Researcher: The target is an ester cyclase from Actinomycetota: MNSKGCFTAPSRTPERNSRPPHPLMAVASPKPNASNAEWVRWAFEMLNRHDVSALRPFWSDETVERFPDRTCRGPDEIAQYFEDAFAAMPDFHMEVLAIAEQGEDVLVHWRLTGTHDGPLLGIEPTHKSLAIDGMDHFVVRDGKVVSNFVVFDQMQYARQLA

The starting nanobody, numbered sequentially along its chain, is: EVQLVESGGGLVKPGGSLRLSCAASGFTNDPYPMAWFRQAPGKEREFVSAILLLGLTEYADSVKGRFTISRDNAKNSLYLQMNSLRAEDTAVYYCARGVAFGRASDADGYRYWGQGTLVTVSS

Computed backbone of the complex, before any changes:
Amino acid sequence: MNSKGCFTAPSRTPERNSRPPHPLMAVASPKPNASNAEWVRWAFEMLNRHDVSALRPFWSDETVERFPDRTCRGPDEIAQYFEDAFAAMPDFHMEVLAIAEQGEDVLVHWRLTGTHDGPLLGIEPTHKSLAIDGMDHFVVRDGKVVSNFVVFDQMQYARQLA
Amino acid sequence: EVQLVESGGGLVKPGGSLRLSCAASGFTNDPYPMAWFRQAPGKEREFVSAILLLGLTEYADSVKGRFTISRDNAKNSLYLQMNSLRAEDTAVYYCARGVAFGRASDADGYRYWGQGTLVTVSS
Repeated sequence: MNSKGCFTAPSRTPERNSRPPHPLMAVASPKPNASNAEWVRWAFEMLNRHDVSALRPFWSDETVERFPDRTCRGPDEIAQYFEDAFAAMPDFHMEVLAIAEQGEDVLVHWRLTGTHDGPLLGIEPTHKSLAIDGMDHFVVRDGKVVSNFVVFDQMQYARQLA
Repeated sequence: EVQLVESGGGLVKPGGSLRLSCAASGFTNDPYPMAWFRQAPGKEREFVSAILLLGLTEYADSVKGRFTISRDNAKNSLYLQMNSLRAEDTAVYYCARGVAFGRASDADGYRYWGQGTLVTVSS
């Protein structure tokens, strides 16, 4: 049978394609010998693309992220935390303002911006703009997050949502 | 190591009052949402009231005007003043502590739960 136009694709991990297109360049993870700060900066880039799937290899089953409101353990809980954040603020964006590395420790001063368009702190959408400064303390080993401790003042939300 | 412990439940006649308390421990002293839910025998758990950031409050329609939620941040405690009690208020009442995301009336927005305190409204 002469099968014009039939093309057999190789088996591959599906590419993400559920959002309006960006330029068609994949955002590659850092190289294995990249600095811990380079790994962390890349992770923030993936969060800003709302691409939590790309971050899953950066987390192990033992990864612990301590957010102000709860501790998340392993990739599923951490991914769900960020999916919930994206639902609360569909334009969620984290600007890295400063980053410092010492050994396995990476400290980040970030600024979160977003619009309150979903449930946040139990409060129904106000459509107000939010800008929150905060800090992360990562421990990164062999290109994976061992832990992250997240600190920010939730009263910044209150002041801006009132 | 996060713990919520309710107290103040009991038997009360219709029209009476009770004050429920919830002592929280193992939290940082910050103003995450806190709520009361209740579950009557054979029924689904239902929202009663929440106190949110900056003292914003929400109430289920069935309790508005009769119940008052309050919070003492210094004691890390949540309260529910229940007045004009009715037979349909009979339930186990649960204290809950919220997380950053979720609706105030949705149990999925609450990660930490007490074991409950029984309120019985009967003649």

Modeller: Every structure and binding outcome here comes from computational prediction, not measurement.

Researcher: With the starting nanobody as the template, what does Leu54→Gly in CDR2 do?

Modeller: It ranks far lower. Leu54 rests against Ala162 at the end of the target chain, and with glycine the nanobody has no reliable placement. Glycine removes the hydrophobic side chain and loosens the backbone, and either could be responsible. The template keeps Leu54.

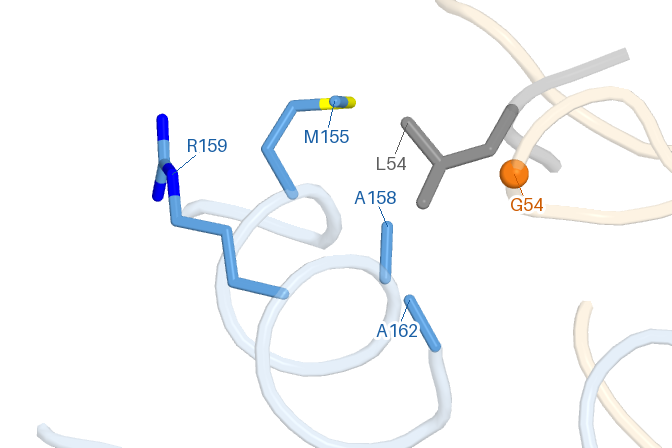
Leu54→Gly overlaid on the template's pose, with the old side chain gray, the new residue orange and target Met155, Ala158, Arg159 and Ala162 blue. Dashes in these pictures mark polar contacts in a single prediction; the text counts only contacts that most of the models share.

Researcher: What about Pro33→Ile in CDR1?

Modeller: That variant is predicted to bind much more weakly, so proline stays. Pro33 lies against Leu121 in a target loop, whereas the isoleucine variant finds no convincing fit. Isoleucine is also nonpolar, which suggests that this spot needs proline's compact ring or its restraint on the backbone.

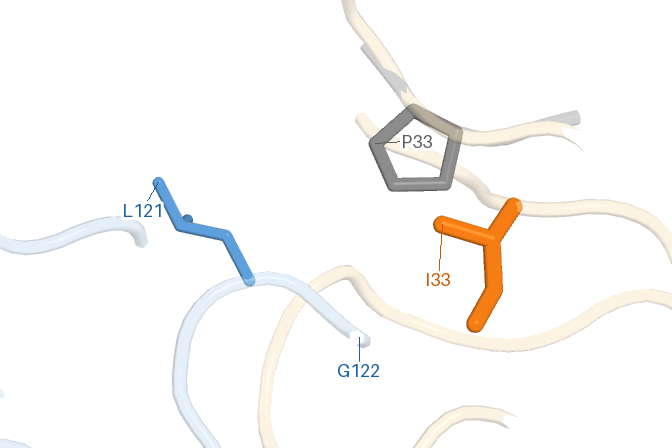
Pro33→Ile beside target Leu121 and Gly122.

Researcher: How does Arg103→Asn in CDR3 fare?

Modeller: Predicted affinity decreases sharply, and the swap is dropped. Arg103 forms a salt bridge with Glu124 on that same target loop. Asparagine is neutral and much shorter, so it cannot replace the charge pair, which may be why the modelled complex becomes uncertain.

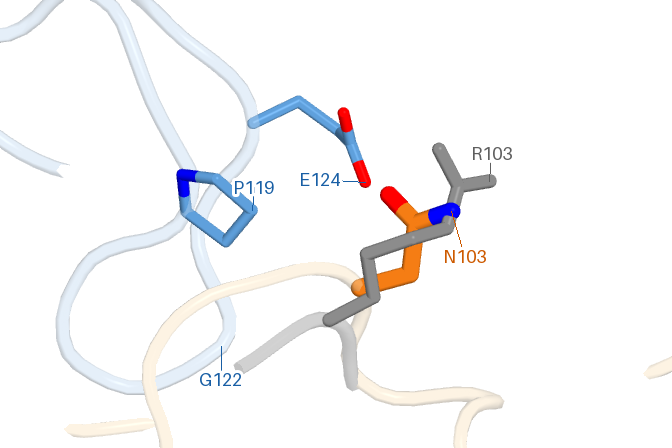
Arg103→Asn overlaid on the template's pose, near target Pro119, Gly122 and Glu124.

Researcher: And Leu52→Gly in CDR2?

Modeller: It ranks far below the template, which stays as it is. Leu52 covers the target's Gly122 and Ile123, and without it no dependable arrangement emerges. The leucine probably shields this stretch of loop from water, something glycine has no side chain to do.

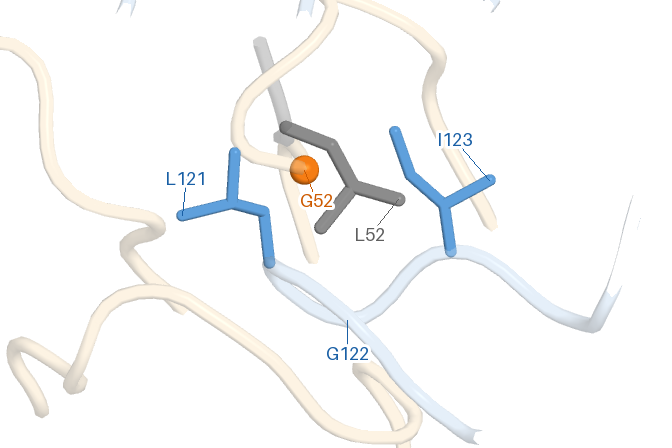
Leu52→Gly overlaid on the template's pose, with target Leu121, Gly122 and Ile123.

Researcher: What happens with Phe101→Gly in CDR3?

Modeller: Binding is predicted to be far weaker, so Phe101 is retained. Its ring nestles among the target's helical Tyr81, Asp84, Ala85 and Ala88 and reaches Leu120 in the loop. The glycine variant cannot be placed with confidence, plausibly because it loses an anchor spanning helix and loop.

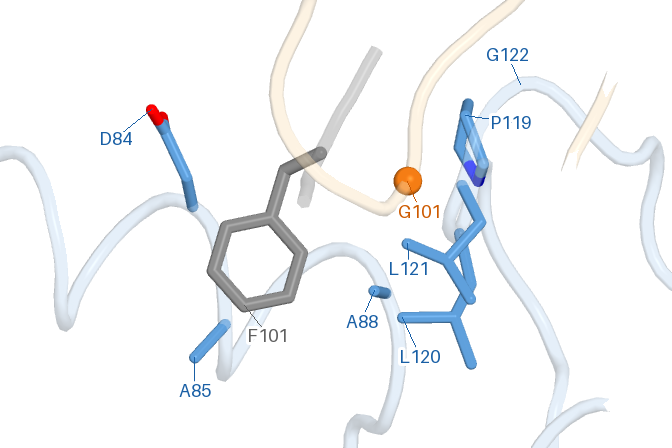
Phe101→Gly overlaid on the template's pose, among target Asp84, Ala85, Ala88 and Leu120.

Researcher: What does the trial of Leu53→Gln in CDR2 show?

Modeller: A large decrease in predicted affinity, leaving the template unchanged. Leu53 touches Ala158 on a target helix, while the glutamine variant has no trustworthy pose. Alanine's methyl group offers an amide no hydrogen bond, so burying a polar group beside it is likely to be costly.

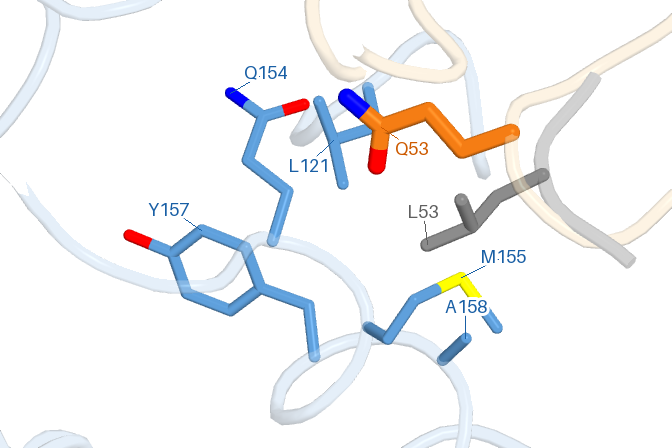
Leu53→Gln overlaid on the template's pose, near target Gln154, Met155, Tyr157 and Ala158.

Researcher: Back in CDR1, what about Pro33→Gly?

Modeller: It ranks much lower and is set aside. The ring that meets the target's Leu121 is gone, and the docking becomes doubtful. Exchanging the most constrained residue for the most flexible may cost both that contact and the shape of CDR1.

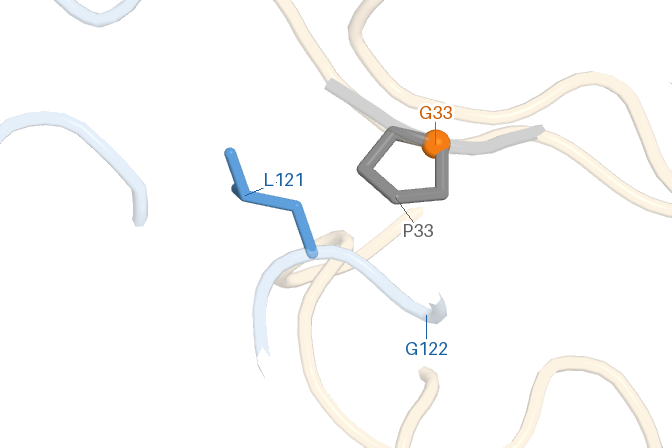
Pro33→Gly overlaid on the template's pose, beside target Leu121 and Gly122.

Researcher: How does Leu52→Tyr in CDR2 compare with the template?

Modeller: It is predicted to bind far more weakly, so leucine remains. Leucine's fit against the target's Gly122 and Ile123 gives way to an unsettled complex. Tyrosine is longer, flatter and has a polar tip. Together with the glycine result, this suggests a space suited to a medium aliphatic side chain.

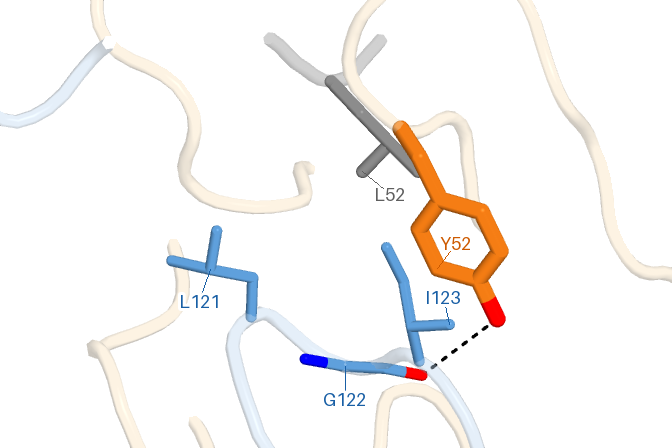
Leu52→Tyr next to target Leu121, Gly122 and Ile123.

Researcher: And Gly102→His in CDR3?

Modeller: Predicted affinity decreases steeply, and the template keeps glycine. Gly102 only grazes the target's Pro119 and Gly122, yet histidine leaves no clear binding mode. There may be no room for a ring so near the target loop, or CDR3 may need a bend that glycine makes easily.

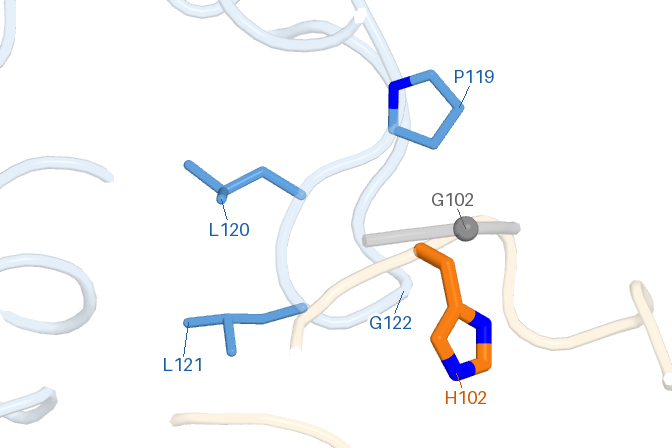
Gly102→His overlaid on the template's pose, along target Pro119, Leu120, Leu121 and Gly122.

Researcher: What comes of Pro33→Trp in CDR1?

Modeller: It ranks far lower and is not kept. Where proline sits against the target's Leu121, the bulky indole yields no credible interface. Glycine, isoleucine and tryptophan all fare badly despite their range of sizes, so proline's particular geometry seems to be what counts.

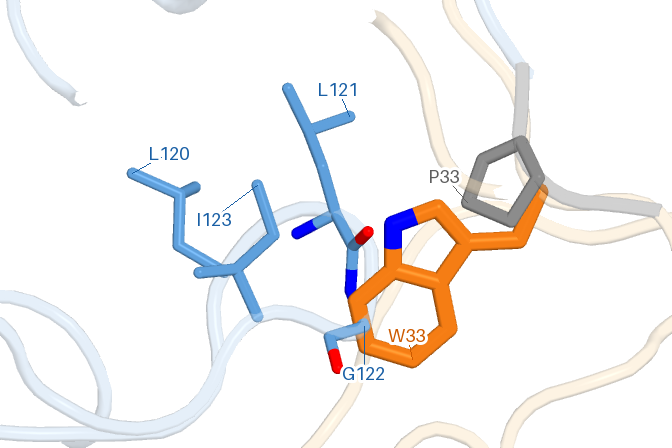
Pro33→Trp overlaid on the template's pose, facing target Leu120, Leu121, Gly122 and Ile123.

Researcher: What about Leu53→Val in CDR2?

Modeller: This variant is predicted to bind more tightly and becomes the template. Valine keeps the contact with the target's Ala158, and the neighboring binder residue Leu54 now reaches the target's Leu161. Unlike glutamine, valine is nonpolar, and its shorter side chain may let CDR2 settle better against the helix.

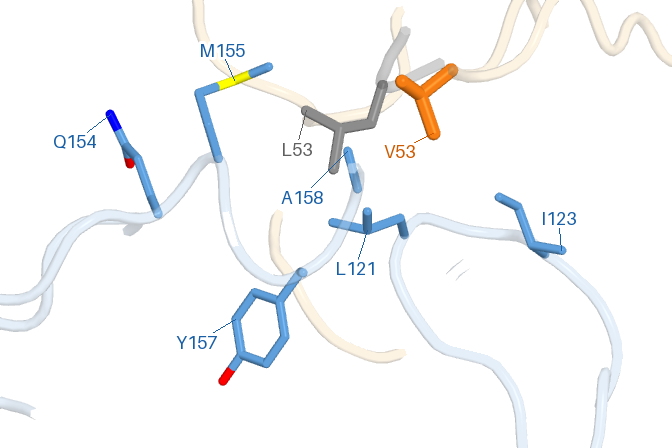
Leu53→Val near target Leu121, Ile123, Gln154, Met155, Tyr157 and Ala158.

Researcher: How does Ala107→Pro in CDR3 fare?

Modeller: It ranks higher, so Pro107 joins Val53 in the template. Neither alanine nor proline makes a lasting contact with the target, so the contacts do not explain the gain. Proline might stiffen CDR3 in a useful shape, but that is conjecture.

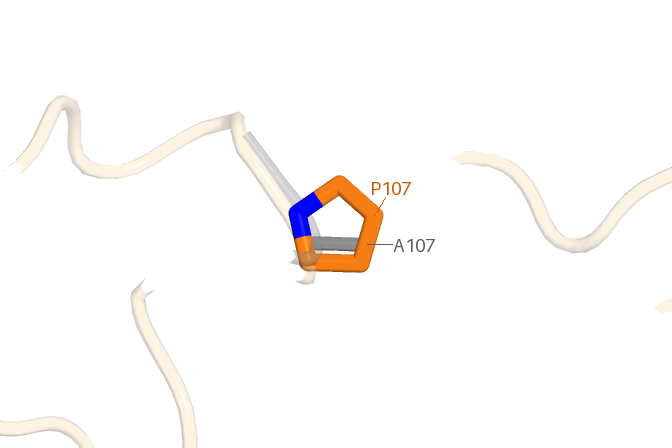
Ala107→Pro, with no target residue close enough to be drawn.

Researcher: And Val99→Gly in CDR3?

Modeller: Predicted affinity increases, and Gly99 is carried forward too. Val99 leans on the target's Asp69 and Arg70, whereas glycine only brushes Asp69 and Leu121. The binder's Glu58 also comes near the target's Glu124, a pairing of like charges. Neither change accounts for an improvement. Perhaps glycine relieves backbone strain, or spares the charged target residues a hydrophobic neighbor.

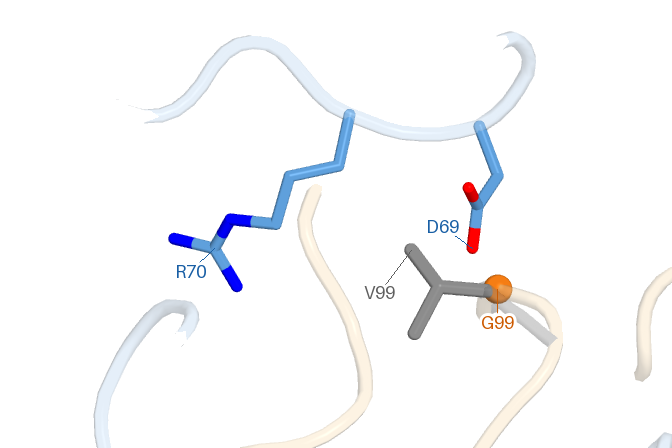
Val99→Gly beside target Asp69 and Arg70.

Researcher: What does Asp108→Glu in CDR3 do?

Modeller: It ranks about the same, and the template keeps Asp108. Aspartate makes a glancing contact with the target's Ser3, and glutamate has no consistent partner. The swap preserves the charge at the fringe of the interface, where a little extra length probably matters little.

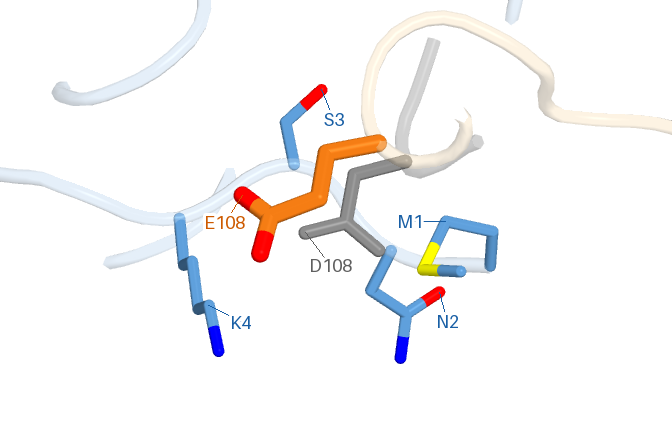
Asp108→Glu near target Met1, Asn2, Ser3 and Lys4.

Researcher: What happens with Tyr32→His in CDR1?

Modeller: The nanobody is predicted to bind much more weakly, so tyrosine stays. Tyr32 fits against the target's Asp69, Leu121 and Gln154 and forms a hydrogen bond with Gln154. Histidine holds no stable contact, and the nanobody shifts, separating its Leu54 from the target's Leu161 and its Ala104 from the target's Gly122. The smaller ring probably lacks the reach to keep the binder in position.

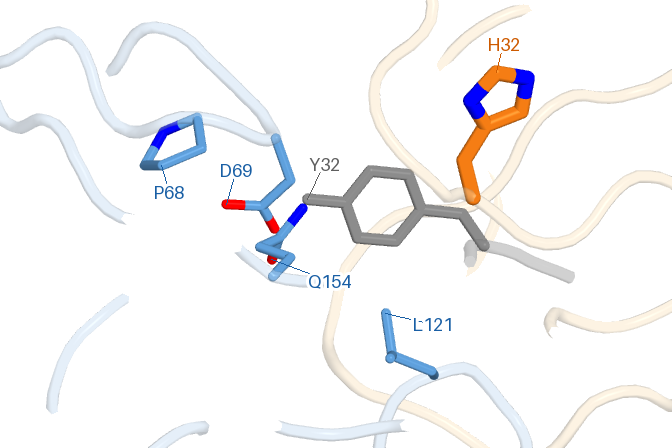
Tyr32→His among target Pro68, Asp69, Leu121 and Gln154.

Researcher: And Ala104→Glu in CDR3?

Modeller: It ranks far lower, and alanine is retained. Ala104 sits against the target's Gly122, while glutamate leaves the nanobody's placement unresolved. The longer, charged side chain may crowd that loop or be repelled by the target's nearby Glu124.

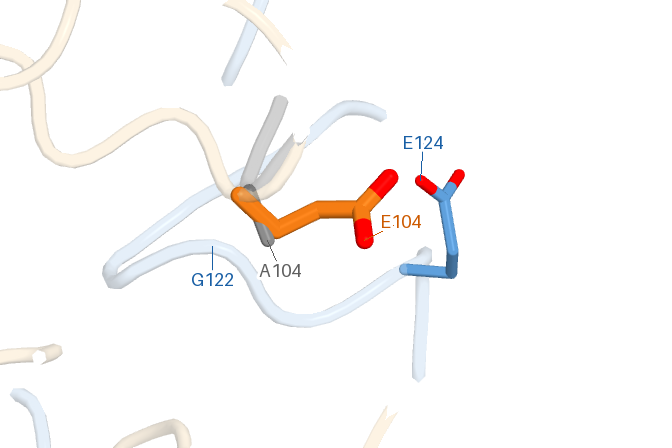
Ala104→Glu overlaid on the template's pose, next to target Gly122 and Glu124.

Researcher: Which design ranks highest overall?

Modeller: The one carrying Leu53→Val, Val99→Gly and Ala107→Pro, which ranks far higher than the start and has a confidently predicted interface: EVQLVESGGGLVKPGGSLRLSCAASGFTNDPYPMAWFRQAPGKEREFVSAILVLGLTEYADSVKGRFTISRDNAKNSLYLQMNSLRAEDTAVYYCARGGAFGRASDPDGYRYWGQGTLVTVSS

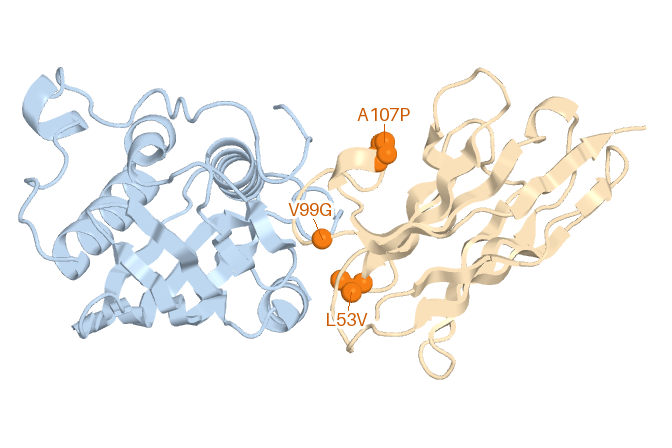
The whole final complex, with the target pale blue, the binder pale orange and the swapped positions 53, 99 and 107 as orange spheres.

Researcher: So what does this target want from a binder?

Modeller: The predictions favor a close, mostly nonpolar fit around the target loop from Pro119 to Glu124. The binder's Pro31, Tyr32 and Pro33 gather around Leu121, its Leu52, Leu54 and Leu56 cover Ile123, and its Phe101 sets an aromatic ring between that loop and a helix. Polar links complete the fit: binder Tyr32 hydrogen-bonds to target Gln154, the backbone of binder Ala100 does so to target Asp69 and Leu121, and binder Arg103 supplies a long, positive partner for target Glu124.

Elsewhere on the binder, they favor a short hydrophobic valine at 53, glycine at 99 and 102, a small alanine at 104 and proline at 107, although the contacts do not explain the gains at 99 and 107. Position 108 accepts either acidic residue.

They disfavor stripping the side chains from Leu52, Leu54 or Phe101, replacing Pro33, trading Tyr32 for histidine or Arg103 for asparagine, putting a polar amide at 53, and adding bulk at 52, 102 or 104, where the binder meets the target loop.